Scientist: A loop tyrosine stands out at this site on bacterial kynurenine formamidase, the target for my 89-residue minibinder.

The target sequence is: MTQFPPWIDISVTLHPGLVAWPGDPSFAISRVAELAAGDEANVSALSFCAHTGTHLDAPSHFLPDAAGIESFSCAVANGPAQVVEVGDIVQIGADILKGKLAPECRRLLFKTRNSVFWDEGKFRYDYTFLTSDGADWLIREGVRLVGIDYLSIGSPRPEQDVHATLLAAGVWILEGLDLRNAPPGIYDLICLPLRIGACEAAPARAFLAPPGTLRLEEG

The starting binder is: SFTADGQDHYLYAPLDKDYGEIVALIYYGNNVVEEEFDESMSKDEIAENVAEILSELYPDHDISVEFDEDKNEFEVEVDGDKYEFEFYN

Co-folded model of the target and the binder:
């Protein structure tokens, strides 16, 4: 008997009740054609914010004249990643992260109390976020992608938000994860955003696979 | 921000137009307290409620909260020391 370690889907389901950032358009789905109505196929139209559910932020989200999501390269969000469980804290600072990163960690996903908030239709302003000193520390440690299990990596207070700092340093941001079923540890992350022209973000599907599932190029 | 018992605190009180609520957030150390108030509630009444929350967190401190309409700010006083926090709409 052979068991394969399961891949973990760390994406949120898009549906009309999914929480969105306050003031952003809600996810909407409508039928353009229906088999039940005698049409030849089921066809649906979708409308939602590029920052709803699981998504990647491109530099143009916060940086004027910067590249959009179509500039994404596969190596940004595909390869070794570490899931770090931060416990029941609200502010992820450098003091919380020190000593927790694996050697040469390049992609870091924060598993926080936020993951259970997806069960709620109302936006939680008390979500866990990365602080300025945490962001500075991650940049110095060579992290190239940071992910979080809510709609924002940064503080709900605009002057304390870290998006611009991260993006200016070349750190990509993966938001809207659901990490409830992902034990902390090392994985291969698989995450590909839609190729949307002239857009500052795109929805993506994100999976965690066992380490070594993706073959790294040797040179 | 202000310091009580070795922990820094700050208050942020955004308006959530989707629900018609002022959401008061009190951050301290690795914790947060969130309290929602109907948007029609006066800022003075919100200040009184925030003072009650802070007094429950720090029963050994003399805490008061006032809203300064001219500055559009909450003013927190802890044992005679004053701290100001911006109100966001």
């Amino acid at each position: 008997m052979t068991q394969f370690p399961p891949w973990i889907d760390i994406s949120v389901t898009l549906h009309p009740g999914l929480v969105a950032w306050p003031g952003d358009p809600s996810f909407a789905i409508s039928r353009v054609a229906e088999l039940a109505a005698g049409d030849e196929a089921n066809v649906s139209a979708l409308s939602f914010c590029a920052h709803t559910g699981t998504h990647l932020d491109a530099p143009s989200h916060f940086l004027p004249d910067a590249a959009g999501i179509e500039s994404f390269s596969c190596a940004v969000a595909n390869g070794p990643a570490q899931v770090v469980e931060v416990g029941d804290i609200v502010q992820i600072g450098a003091d919380i992260l020190k000593g927790k990163l694996a050697p040469e960690c390049r992609r870091l996903l924060f598993k926080t109390r936020n993951s259970v908030f997806w069960d709620e239709g109302k936006f939680r302003y008390d979500y866990t976020f990365l602080t300025s000193d945490g962001a500075d520390w991650l940049i110095r440690e060579g992290v190239r992608l940071v992910g979080i299990d809510y709609l924002s990596i940064g503080s709900p207070r605009p002057e304390q938000d870290v998006h611009a700092t991260l993006l200016a340093a070349g750190v990509w941001i993966l938001e809207g994860l659901d990490l409830r079923n992902a034990p902390p540890g090392i994985y291969d992350l698989i995450c590909l955003p839609l190729r949307i022209g002239a857009c500052e973000a795109a929805p993506a599907r994100a999976f965690l696979a066992p380490p070594g599932t993706l073959r790294l190029e040797e040179g | 921000s202000f310091t009580a018992d070795g922990q820094d605190h700050y208050l942020y009180a955004p308006l959530d137009k989707d629900y018609g609520e002022i959401v008061a957030l009190i951050y301290y150390g690795n914790n947060v307290v969130e309290e929602e108030f109907d948007e029609s509630m006066s800022k003075d009444e919100i200040a009184e409620n925030v003072a009650e929350i802070l007094s429950e967190l720090y029963p050994d401190h003399d805490i008061s909260v006032e809203f300064d309409e001219d500055k559009n700010e909450f003013e927190v006083e802890v044992d005679g020391d004053k701290y100001e926090f911006e109100f966001y709409n």

Colleague: That is target Y125, which binder P14, D16, V23 and L25 gather around. The site also takes in target K122, D126 and loops around V90 and R157. All structures and effects here are computed, and no experiment confirms them.

Scientist: I need a binder at least as good as the parent sequence, meaning the best so far. Does E34S clear that bar?

Colleague: Yes, it is predicted to surpass it. Binder E34, on the fourth strand, hydrogen-bonds to the backbone of target D126 but puts two negative charges close together. Serine only grazes D126, and binder D16 loses its hydrogen bond to target Y125. Relief of repulsion probably outweighs those losses. E34S is carried forward.

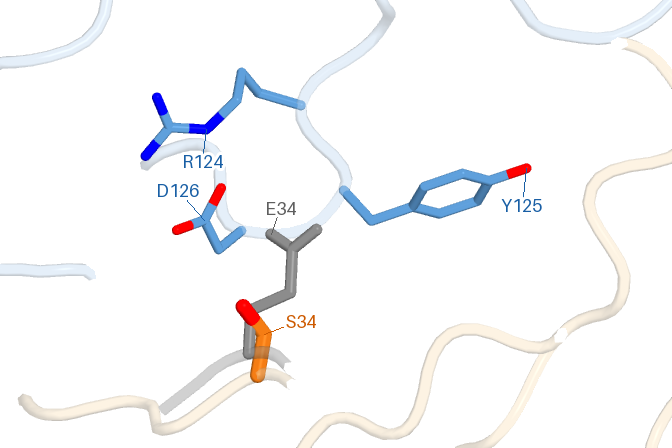
E34S beside target R124, Y125 and D126, with the old side chain gray, the new one orange and target residues blue. Only one of the repeated predictions is pictured each time, with dashes for its possible hydrogen bonds; a bond that most other predictions lack is treated as absent in the text.

Scientist: Y12R with N30M would impair recognition of the target. True?

Colleague: True, predicted recognition is severely impaired. Binder Y12, on the second strand, lies against target P156, R157 and P158, while loop residue N30 meets target I89 and V90. The variant has no reliable placement. Arginine might repel R157, but either edit could be responsible.

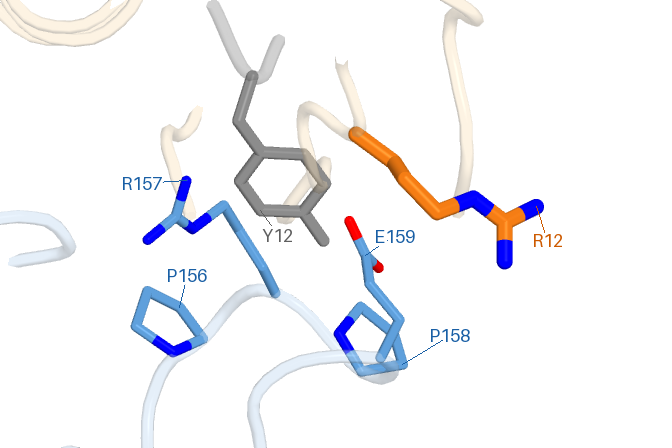
Y12R near target P156, R157 and P158, overlaid on the parent's pose.

Scientist: Is complex formation favoured or disfavoured by Y12F with P14V?

Colleague: Favoured, in the prediction. Phenylalanine gives up the hydrogen bond to the backbone of target P156 and the contact with P158, yet still rests on P156 and R157. Valine, like proline, touches target Y125, and binder D16 regains its hydrogen bond there. Valine generally suits a strand better, though neither edit is isolated. Both join the parent sequence.

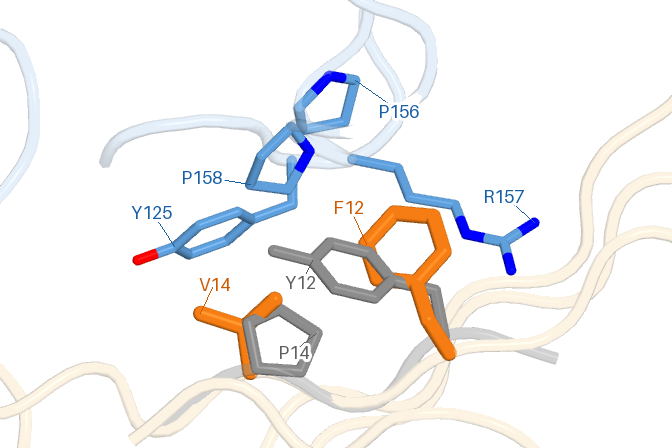
Y12F and P14V with target Y125, P156, R157 and P158.

Scientist: Do V14P, E21I and L54F together make a weaker binder?

Colleague: Not weaker, just about equivalent as modelled. Proline again meets target Y125. Isoleucine on the third strand loses the salt bridge to target K122, and helix position 54 stays off the interface. Binder E86 and Y88 also lose target R157. The K122 bridge therefore looks dispensable, unless another edit compensates. The parent sequence stays.

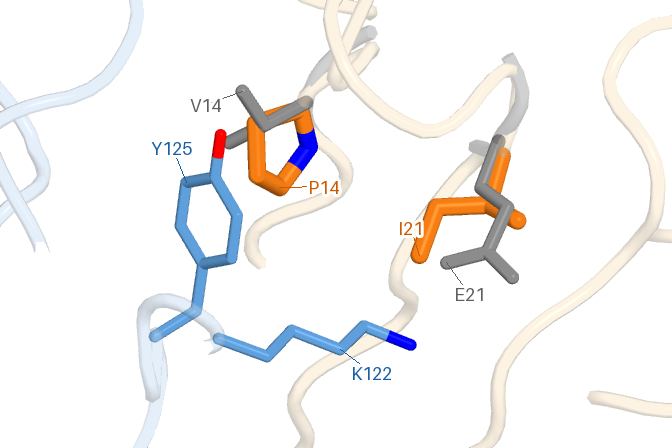
V14P and E21I with target K122 and Y125.

Scientist: Is the variant with L25F, Y27F and E36D worse at binding than the parent sequence?

Colleague: Yes, it is predicted to be far worse. In the parent, binder L25 touches target Y125 and D126, Y27 covers target V90, Q91 and F129, and E36 pairs with target K122. The edits add bulk, remove a hydroxyl and shorten an acid, but with no dependable pose, the cause is unclear.

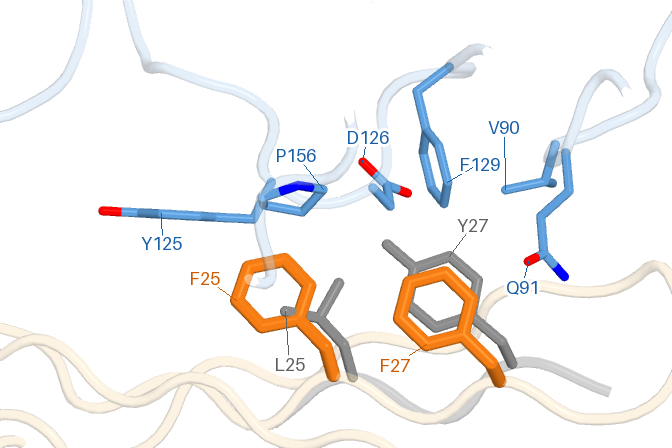
L25F and Y27F near target V90, Y125, D126 and F129, overlaid on the parent's pose.

Scientist: What verdict would you give F12Q?

Colleague: Unfavourable; predicted binding drops sharply. Glutamine keeps target R157 but loses P156, and binder E86 and Y88 lose R157. Aromatic rings stack well on proline, so this single edit suggests that a flexible amide is a poor substitute.

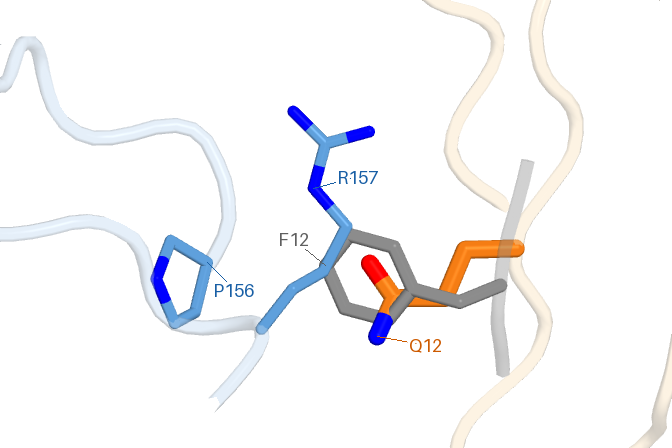
F12Q beside target P156 and R157.

Scientist: Does a variant with D18E, Y19Q and V23G at least match the parent sequence?

Colleague: No, its prediction falls far short. The longer acid at loop position 18 loses the hydrogen bond to the backbone of target G23. Its neighbour, now glutamine, still touches target K122 but no longer bonds to G121. Glycine at 23 abandons target Y125 and may loosen the strand. Any of these could contribute.

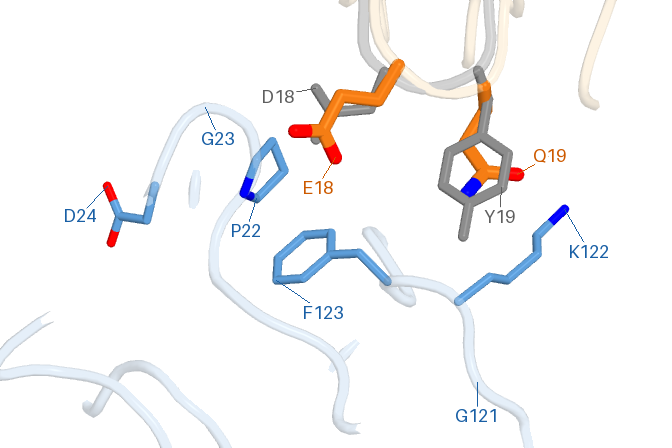
D18E and Y19Q with target G23, D24, G121 and K122.

Scientist: L25K, N30V and Y88I would impair recognition. True?

Colleague: True, and badly, according to the prediction, which finds no convincing arrangement. Lysine puts a charge where leucine lies against target Y125, and valine replaces the asparagine beside target I89. Isoleucine removes a loop tyrosine that touches target R157 and P158 and hydrogen-bonds to E159. Their effects cannot be separated.

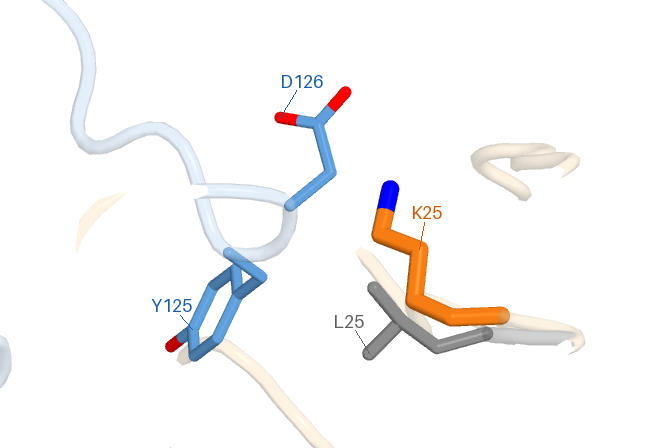
L25K near target Y125 and D126, overlaid on the parent's pose.

Scientist: Do F12Y and Y88F favour or disfavour the complex?

Colleague: They are predicted to disfavour it. Tyrosine at 12 touches target P156 and R157 just as phenylalanine does. At 88, phenylalanine cannot hydrogen-bond to target E159 and also leaves R157 and P158. The hydroxyl may hold that ring in place, although F12Y could share the cost.

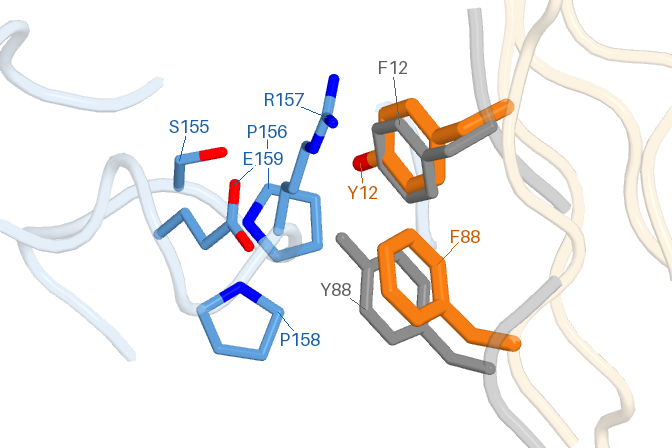
F12Y and Y88F with target P156, R157, P158 and E159.

Scientist: I wonder whether H9V, Y19E and N31K weaken the binder.

Colleague: They make it much stronger, in fact, as modelled. Glutamate at 19 loses the hydrogen bond to target G121 but stays against K122, whose positive charge may suit it. Strand position 9 makes no lasting contact, and 31 only brushes target V90 before and after. Binder N30 gains hydrogen bonds to the backbone of target V90 and Q91, while D16 loses its bond to target Y125. No single edit can claim the gain, and all three enter the parent sequence.

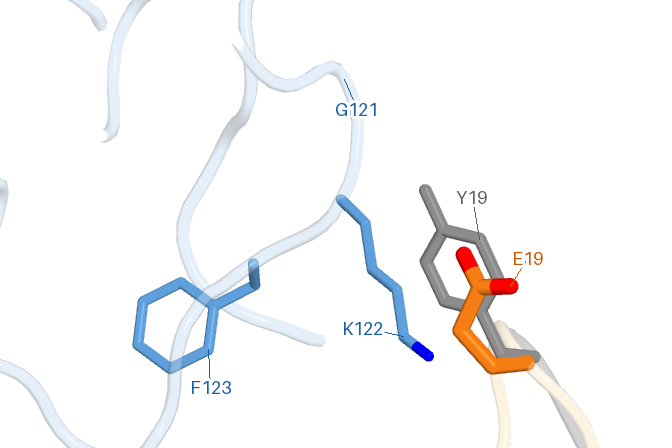
Y19E beside target G121, K122 and F123.

Scientist: Is the variant with L15A, E21G and V23L worse than this parent sequence?

Colleague: Yes, far worse in the prediction. Position 15 skims target Y125 either way, and leucine at 23 keeps valine's contact with it. Glycine at 21 loses the K122 salt bridge, and binder D16 and S34 slip off target Y125 and D126. Since the E21I variant tolerates losing that bridge, a less stable strand or a poorly fitting leucine seems more likely.

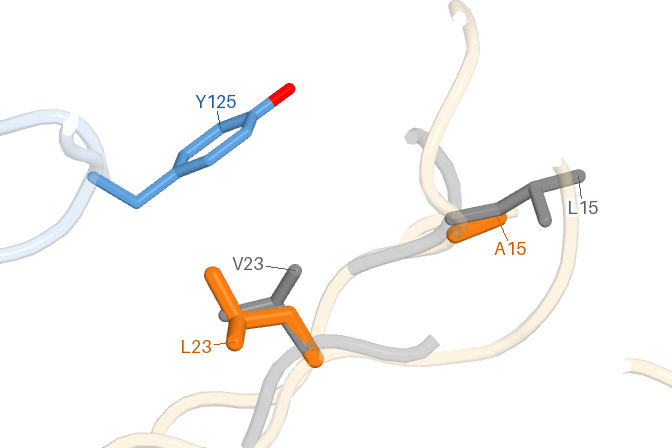
L15A and V23L beside target Y125.

Scientist: What is your verdict on D18N, Y27Q and S34Q?

Colleague: Unfavourable; expected binding goes down steeply. Asparagine loses the hydrogen bond to target G23, and glutamine at 27 hardly reaches target V90 and F129. Binder Y88 loses its bond to target E159. Glutamine at 34 adds hydrogen bonds to the backbone of target Y125 and D126, but these apparently cannot offset the losses.

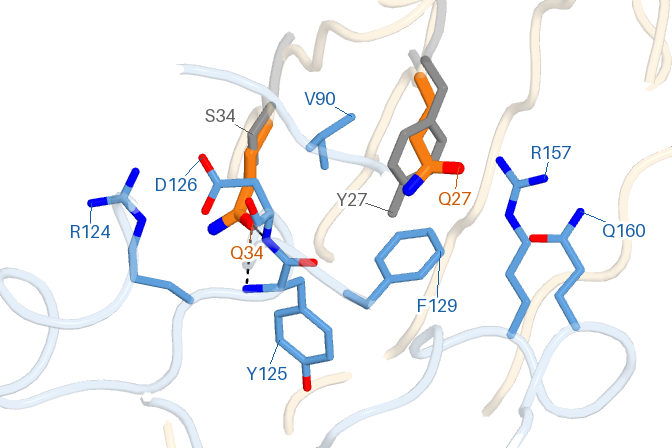
Y27Q and S34Q with target V90, Y125, D126 and F129.

Scientist: With F12E, N30F and K31R, is the binder at least as good as the parent sequence?

Colleague: No, it is predicted to fall well short, with no trustworthy pose. Glutamate removes the ring on target P156, and phenylalanine at 30 cannot make asparagine's side-chain hydrogen bonds to the backbone of target V90 and Q91. Both look more disruptive than exchanging positive residues at peripheral position 31, though that is inference.

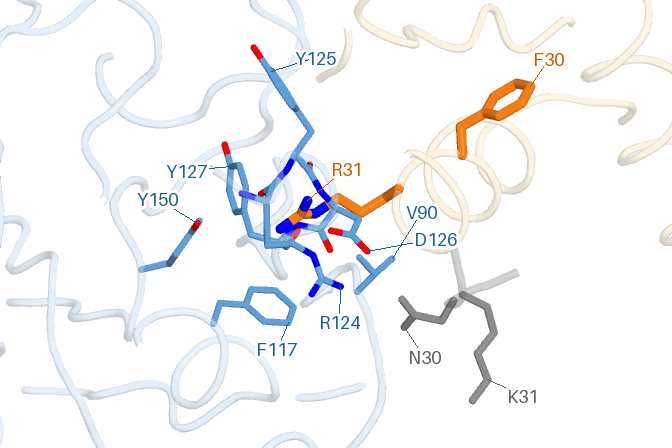
N30F and K31R near target V90, Y125 and D126, overlaid on the parent's pose.

Scientist: F12E, D16L and E21D would impair recognition. True?

Colleague: True, modelled recognition suffers greatly. Glutamate at 12 forms a salt bridge with target R157 but leaves P156. Leucine at 16 keeps touching target Y125, though binder V14 no longer does, and the shorter acid at 21 misses target K122. The new charge pair is evidently not enough for this combination.

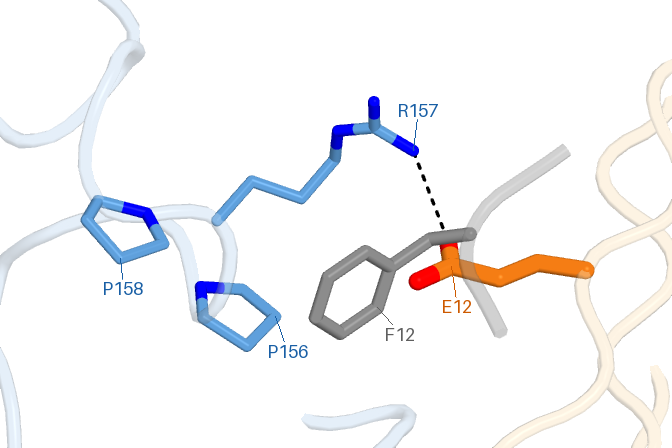
F12E beside target P156, R157 and P158.

Scientist: Is complex formation favoured or disfavoured by F12N alone?

Colleague: Disfavoured, the prediction says. Like glutamine, asparagine retains target R157 and loses P156, and here binder Y27 also loses target F129. This again suggests that the proline is best covered by a ring.

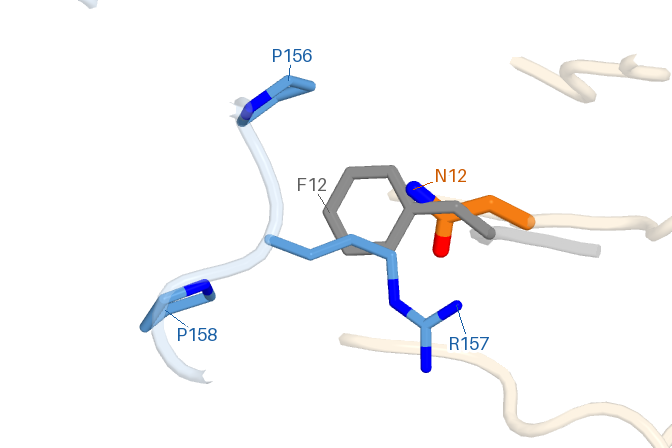
F12N beside target P156, R157 and P158.

Scientist: Might L25F with S34G make a weaker binder?

Colleague: Yes, a much weaker one by prediction. Phenylalanine keeps leucine's contacts with target Y125 and D126, while glycine loses serine's contact with D126. Binder D18 and Y27 also let go of target G23 and F129. Extra bulk or a looser strand could be shifting the interface.

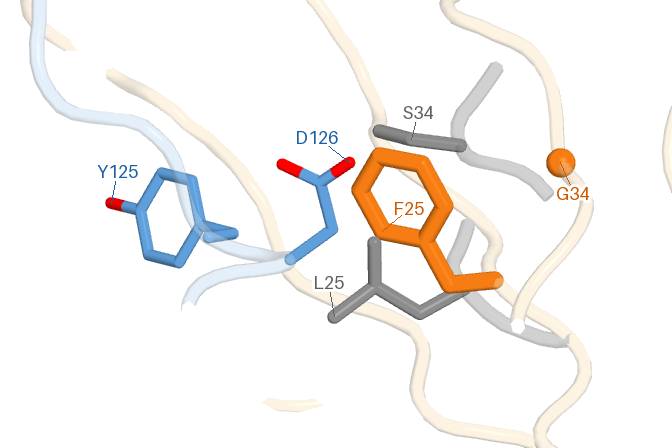
L25F and S34G with target Y125 and D126.

Scientist: Which design comes out best overall?

Colleague: The one carrying H9V, Y12F, P14V, Y19E, N31K and E34S. It is predicted to bind far better than the start, with a confidently modelled interface.

Its sequence is: SFTADGQDVYLFAVLDKDEGEIVALIYYGNKVVSEEFDESMSKDEIAENVAEILSELYPDHDISVEFDEDKNEFEVEVDGDKYEFEFYN

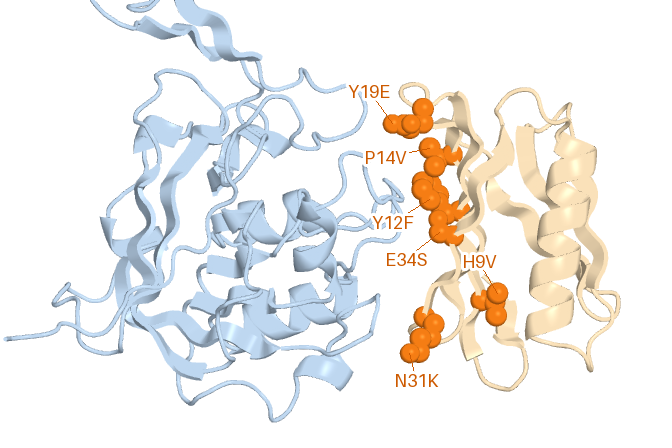
The final complex, with the target pale blue, the binder pale orange and side chains that differ from the start as orange spheres.

Scientist: So what does this target want from a binder?

Colleague: The predictions favour an aromatic ring at binder position 12, against target P156 and R157, and a small neutral serine at 34, beside target D126. Single edits support both choices.

The rest comes from combined edits and is less certain. Target Y125 appears to suit compact nonpolar neighbours: valine or proline at 14, valine at 23 and leucine at 25. The best design also has tyrosine at 27 over target V90 and F129, and tyrosine at 88 bonding to target E159. Binder D18 and N30 hydrogen-bond to the target backbone, and glutamates at 19, 21 and 36 face target K122, though 21 seems replaceable.

The predictions argue against amides or charges at 12 and glutamate at 34. More tentatively, they discourage phenylalanine or lysine at 25, larger or nonpolar replacements for N30, and glycine in the contacting strands.